Client: What are the target and the starting design, and how do they sit together?

Consultant: The target is ribosome-binding factor A from a Bryobacterales bacterium, and the design is a 70-residue minibinder.

Target: MDVRRSARVAEAIRDELTELIGFELTDPRLKGVSVSRVEVSPDMRHASVLMVVPGSEAEQKTALNALDHAAPHLRHQLATRLDLRRTPELGFAIERWEEAPERVQILLQRAKKTRGRG

Starting design: PKLSDEELLDEALAVYDELGDENPSDRYRAAMLKIKGVAERGLFEGESEEAAEVMVRFQDIVRERRRARQ

All structures and effects here are computed, not measured. The binder lies against the target with its second and third helices. On helix 2, S25, D26 and R29 face the target helix bearing R14, D15 and T18, while K36 and A39 reach target W97. On helix 3, M55 rests against target G32, V52, P54 and W97. Binder Y28, V62, R63 and R66 gather around target F23.

Client: Would you expect E47->D to destabilise the complex?

Consultant: Yes, it is likely destabilised. This binder loop residue has no lasting contact with the target at either length. Binder S25 gains a hydrogen bond to target T18, so the contacts don't explain the decline. The starting design stays.

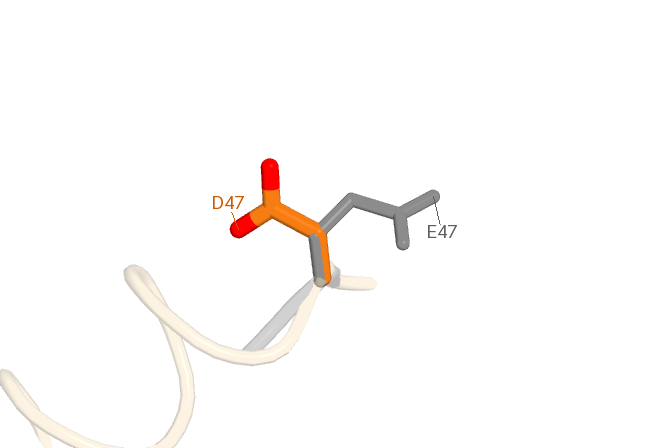
E47->D with no target residue near enough to draw; in close-ups, old side chains are gray, new ones orange and target residues blue. Here and below, any dashes link polar atoms that lie close in one sampled model; the description keeps to bonds found in a majority of the models.

Client: Is N23->Y/A51->M/M55->Q likely to strengthen binding?

Consultant: No, it probably weakens it greatly, and no reliable pose emerges. Binder N23, in a loop, only grazed target D15, and A51 on helix 3 only grazed target W97. Both become bulkier, while M55 turns polar within a largely hydrophobic patch. Any of the three could be responsible.

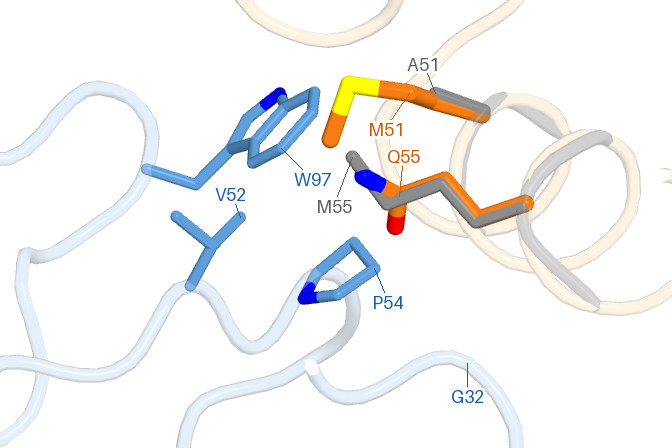
M55->Q and A51->M overlaid on the earlier pose, with target G32, V52, P54 and W97.

Client: What's the predicted binding outcome of V62->S?

Consultant: A large reduction, with no dependable pose. The valine on helix 3 lay against target F23. Serine is smaller and polar, so it presumably covers that aromatic ring poorly.

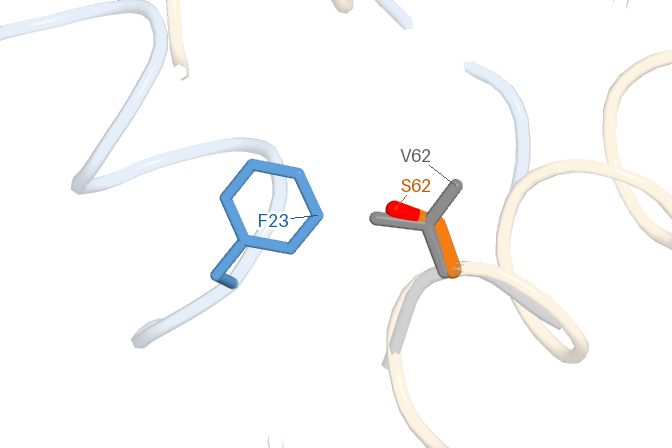
V62->S overlaid on the earlier pose, beside target F23.

Client: Does S25->A/A39->Y/E47->D give the target a stronger partner than the best design so far?

Consultant: Yes, a stronger predicted partner, and all three edits carry forward. On helix 2, A25 gives up serine's hydrogen bond to target D15 but still touches D15 and T18. Y39 keeps alanine's contact with target W97 and extends to E98, while D47 stays clear of the target. Since E47->D alone was unfavorable, the helix edits are the likelier source of the gain, though neither is isolated.

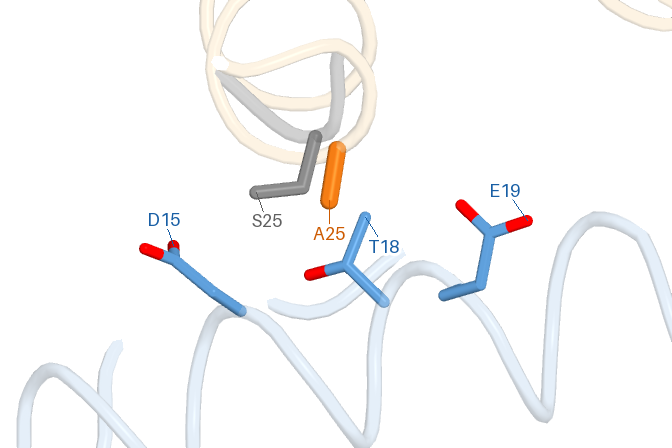
S25->A with target D15, T18 and E19.

Client: Would you expect L33->A to destabilise the complex?

Consultant: No, it is likely stabilised, and this becomes the best design so far. The leucine on helix 2 leaned on target S36, whereas alanine just brushes target A100 and V104 in a shifted pose. Binder E11, A14 and V15 pick up contacts with target R115 or L108, while binder K36 and Y39 leave target W97. Removing bulk may let the binder settle differently.

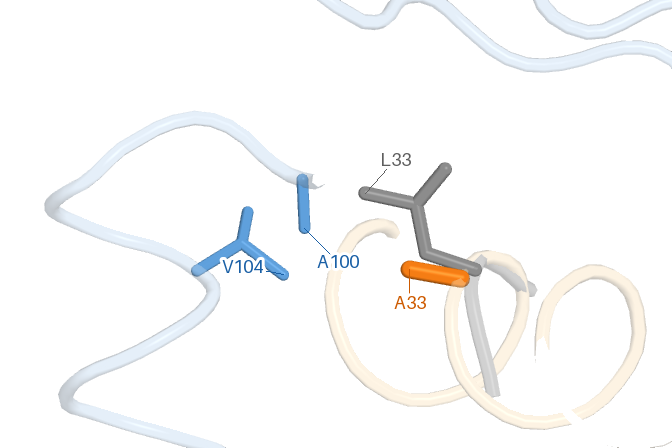
L33->A with target A100 and V104, the old binder overlaid on the new pose.

Client: Is A51->V likely to strengthen binding?

Consultant: Yes, likely, so it is kept. Alanine here on helix 3 had no stable contact, but valine reaches target W97, plausibly adding hydrophobic cover for the ring. The contacts with target L108 and R115 go. Binder K2 and K36 gain salt bridges to target E102 and E95 respectively, and binder N23 gains a hydrogen bond to target D15.

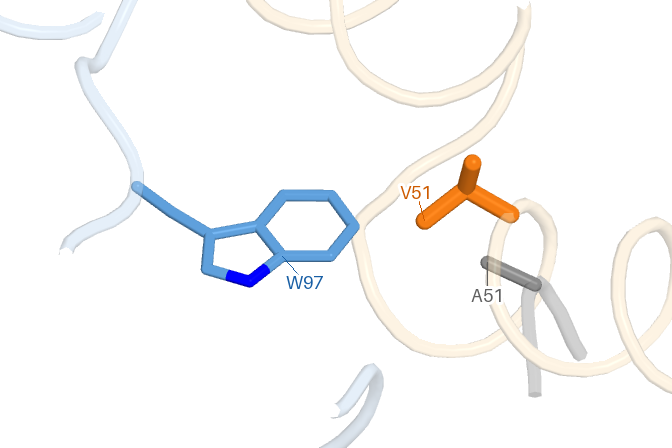
A51->V beside target W97.

Client: What's the predicted binding outcome of A52->Y?

Consultant: A large reduction. Both side chains touch target P54 from helix 3, but with tyrosine the binder loses its K2, N23 and K36 contacts with target E102, D15 and E95, and returns to target L108 and R115. The ring may be too large to fit without disturbing the rest.

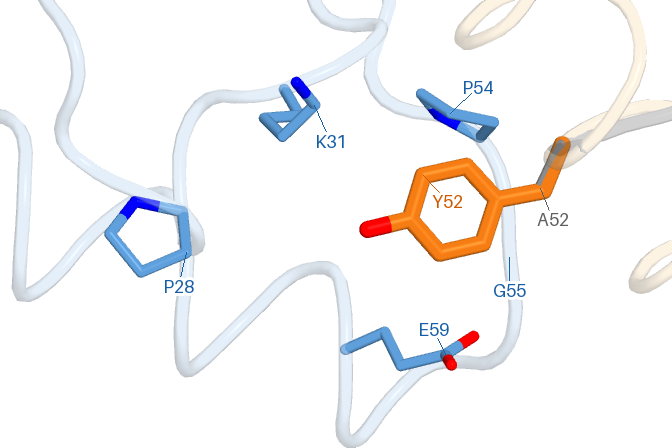
A52->Y amid target P28, K31, P54, G55 and E59, the old binder overlaid on the new pose.

Client: Does Y39->F give the target a stronger partner than the best design so far?

Consultant: No, a weaker one is predicted. In the best design so far, binder Y39 lies against target W97, E99 and R103, with a hydrogen bond to E99 and another from its backbone to R103. Phenylalanine retains only W97. The edit removes just the hydroxyl, which suggests that this group helps hold the ring against the target loop.

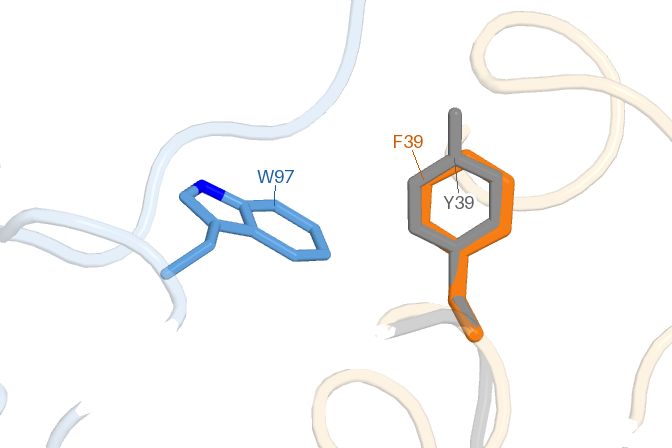
Y39->F beside target W97, the old binder overlaid on the new pose.

Client: Would you expect Y39->M to destabilise the complex?

Consultant: Yes, it is likely much less stable. Methionine keeps none of tyrosine's contacts, and the pose moves, bringing binder E11 and V15 to target R115 and L108. Phenylalanine at least held target W97, so a flat aromatic ring seems to matter as well as the hydroxyl.

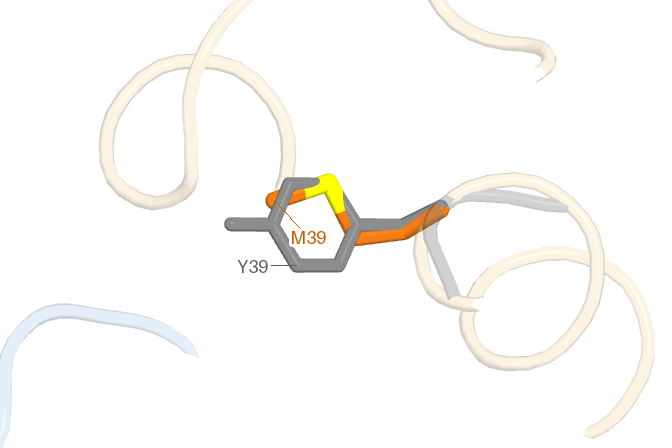
Y39->M with the old binder overlaid on the new pose and no target residue near enough to draw.

Client: Is E40->M likely to strengthen binding?

Consultant: No, it probably weakens it. The glutamate on helix 2 touches target E98 and hydrogen-bonds to its backbone. Methionine touches target W97 and E98 but lacks that bond, and binder Y39 loses its own bond to target E99. The extra hydrophobic contact apparently doesn't repay the polar ones.

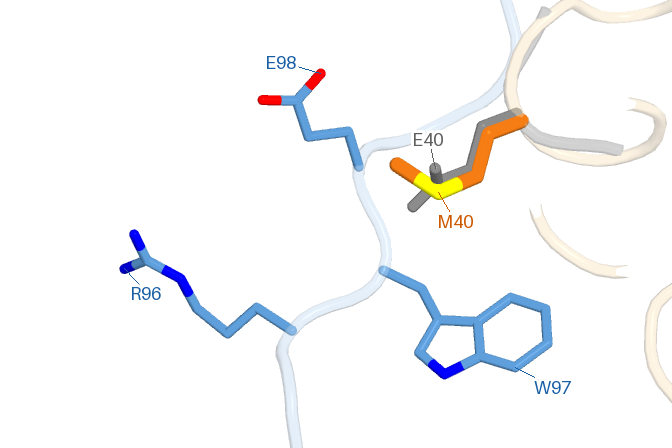
E40->M with target R96, W97 and E98.

Client: What's the predicted binding outcome of M55->L?

Consultant: A large reduction. Leucine touches target P54 and W97 just as methionine does, so the local contacts don't explain it. Elsewhere, binder K36 loses a hydrogen bond to the backbone of target R96, and binder Y39 no longer rests on target R103. Perhaps a branched side chain fits less well than a flexible, unbranched one.

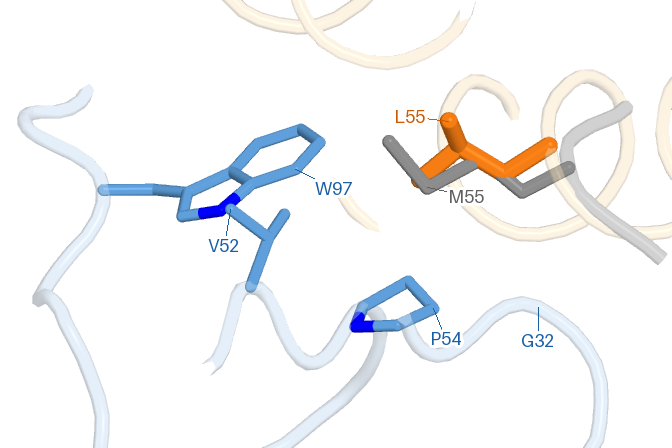
M55->L with target G32, V52, P54 and W97.

Client: Does E40->R give the target a stronger partner than the best design so far?

Consultant: No, a much weaker one is predicted. A positive charge might seem suited to target E98 and E99, yet arginine forms no salt bridge. It touches target W97 and bonds to that backbone instead of E98's, while binder K2, N23 and K36 lose contacts. As with methionine, giving up the backbone bond to target E98 may be the cost.

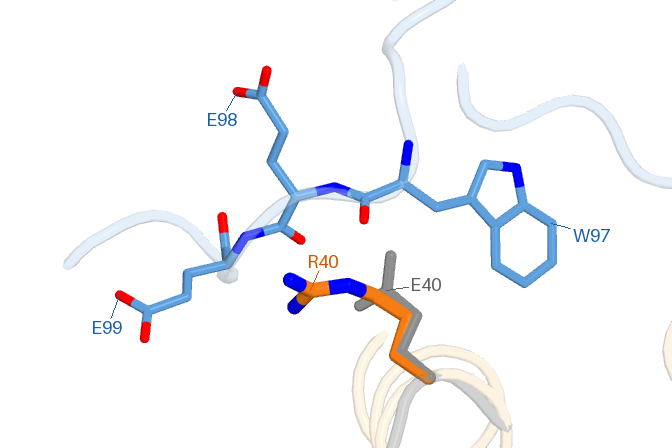
E40->R with target W97, E98 and E99, the old binder overlaid on the new pose.

Client: Would you expect D26->S to destabilise the complex?

Consultant: No, its stability likely stays about the same. The aspartate on helix 2 forms a salt bridge with target R14 but also sits near the like charge of target D15. Serine only skims D15, so losing the attraction and the repulsion may cancel out. The design keeps D26.

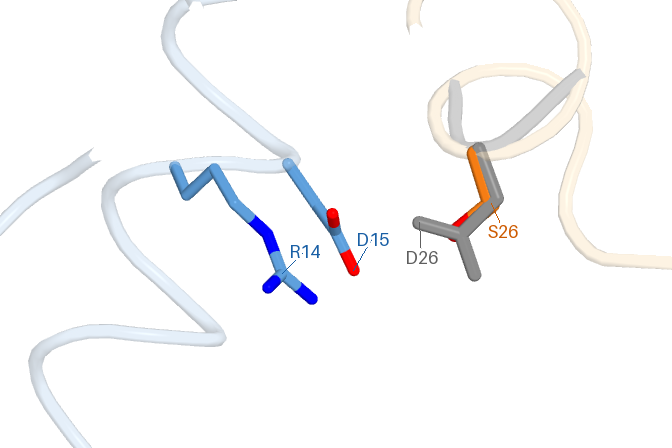
D26->S with target R14 and D15.

Client: Is G46->A likely to strengthen binding?

Consultant: No, it probably weakens it greatly. The backbone of this loop glycine hydrogen-bonds to target R103. Alanine loses that contact, and the binder shifts toward target L108 and A111. Glycine can adopt backbone angles that other residues find costly, and this loop may need them.

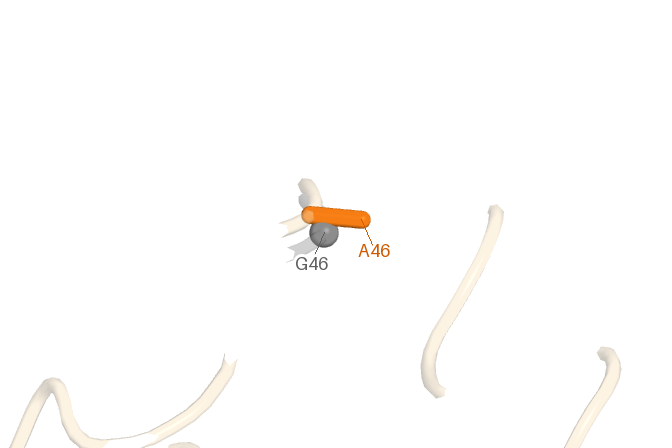
G46->A with the old binder overlaid on the new pose and no target residue near enough to draw.

Client: What's the predicted binding outcome of Y39->L?

Consultant: A large reduction, with no trustworthy pose. Leucine is hydrophobic but has neither the ring nor the hydroxyl that tyrosine presents to target W97, E99 and R103. That fits the phenylalanine and methionine candidates, suggesting that hydrophobicity alone is not enough here.

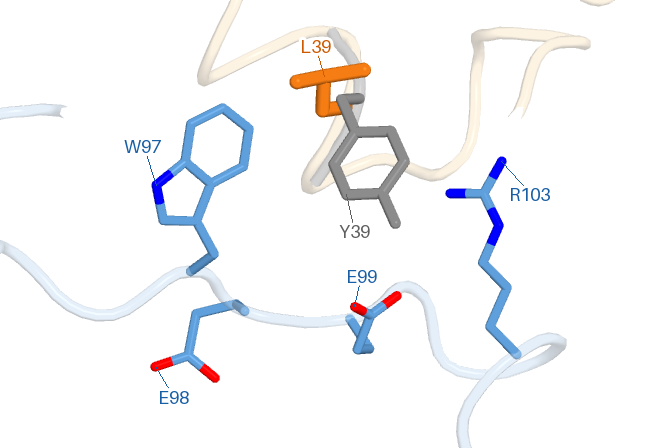
Y39->L overlaid on the earlier pose, with target W97, E98, E99 and R103.

Client: Does K2->Q/G42->S/R63->K give the target a stronger partner than the best design so far?

Consultant: No, a far weaker one is predicted, and its placement is uncertain. Binder K2 loses the charge that paired with target E102. Loop residue G42, which lightly touched target A100, E102 and R103, gains a side chain. On helix 3, lysine replaces an arginine that lay on target F23 and bonded to the backbone of target G22 and L25. These effects can't be separated.

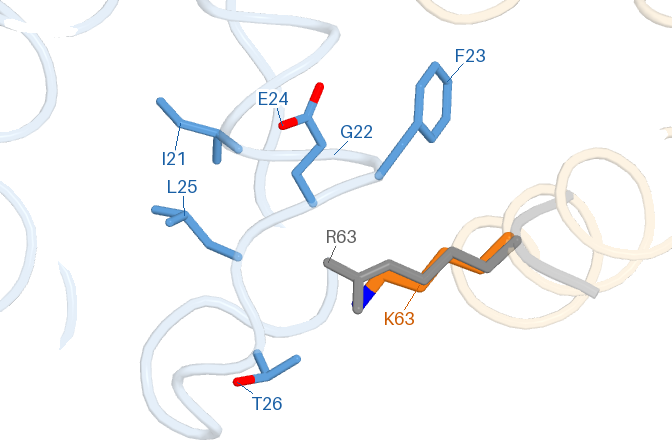
R63->K overlaid on the earlier pose, with target I21 through T26.

Client: Would you expect A25->K/R29->A/M55->N to destabilise the complex?

Consultant: Yes, it is likely destabilised severely, with no convincing pose. A long lysine replaces the alanine nestled against target D15 and T18. Shortening binder R29 removes the side chain that paired with target D15 and touched R14, T18 and V35. Asparagine puts a short polar group where methionine met target P54 and W97. Each is a plausible cause.

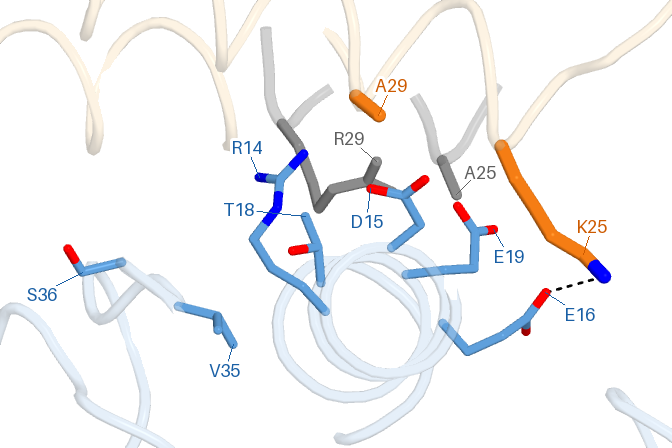
R29->A and A25->K with target R14, D15, E16, T18, E19, V35 and S36.

Client: Is R63->Q likely to strengthen binding?

Consultant: No, it is probably neutral, and the design keeps R63. Glutamine still lies against target F23 but drops the backbone bonds to target G22 and L25, while binder Y39 and F44 lose contacts with target R103. Covering F23 may matter more here than arginine's charge or hydrogen bonds.

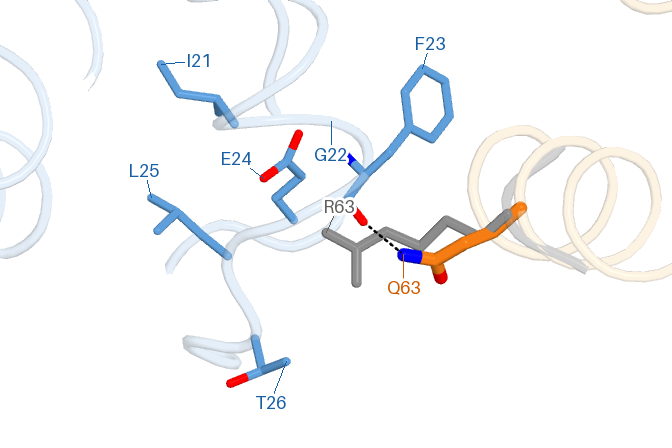
R63->Q with target I21 through T26.

Client: Which design comes out best overall?

Consultant: The candidate that added A51->V, which carries S25->A/L33->A/A39->Y/E47->D/A51->V in all. It is predicted to bind far better than the start, with a confidently modelled interface.

Final design: PKLSDEELLDEALAVYDELGDENPADRYRAAMAKIKGVYERGLFEGDSEEVAEVMVRFQDIVRERRRARQ

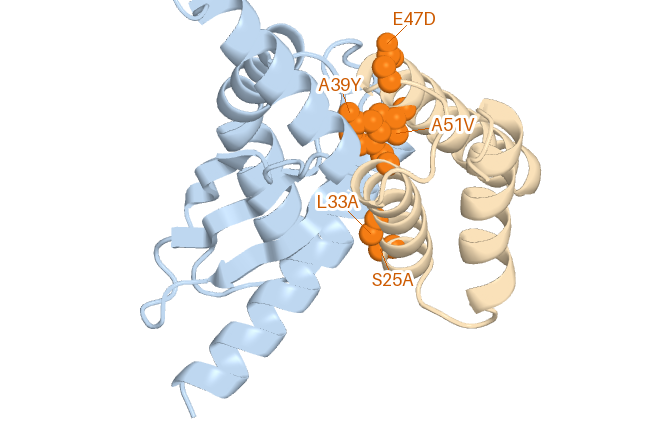
The whole final complex, with the target pale blue, the binder pale orange and side chains that differ from the start as orange spheres.

Client: What does this target want from a binder?

Consultant: The predictions favor close-fitting cover for two target aromatics, W97 and F23. Around W97, that means binder tyrosine at 39, valine at 51 and methionine at 55, where even leucine fares badly. At F23, they favor hydrophobic valine at binder 62 over serine, while 63 accepts arginine or glutamine.

Beside that packing, they favor polar links to the target stretch from E98 to R103, through binder E40, the Y39 hydroxyl and the backbone of G46. Alanine is preferred at binder 33 and 52, and the salt bridge from binder D26 looks dispensable. Binder K2, A25 and R29 also contact the target, but were only edited in combinations, so their individual worth is unclear.

The changes to avoid are a bulky ring at binder 52, a non-aromatic residue in place of Y39, a side chain at 46, and methionine or arginine at 40, even though acidic target residues lie nearby.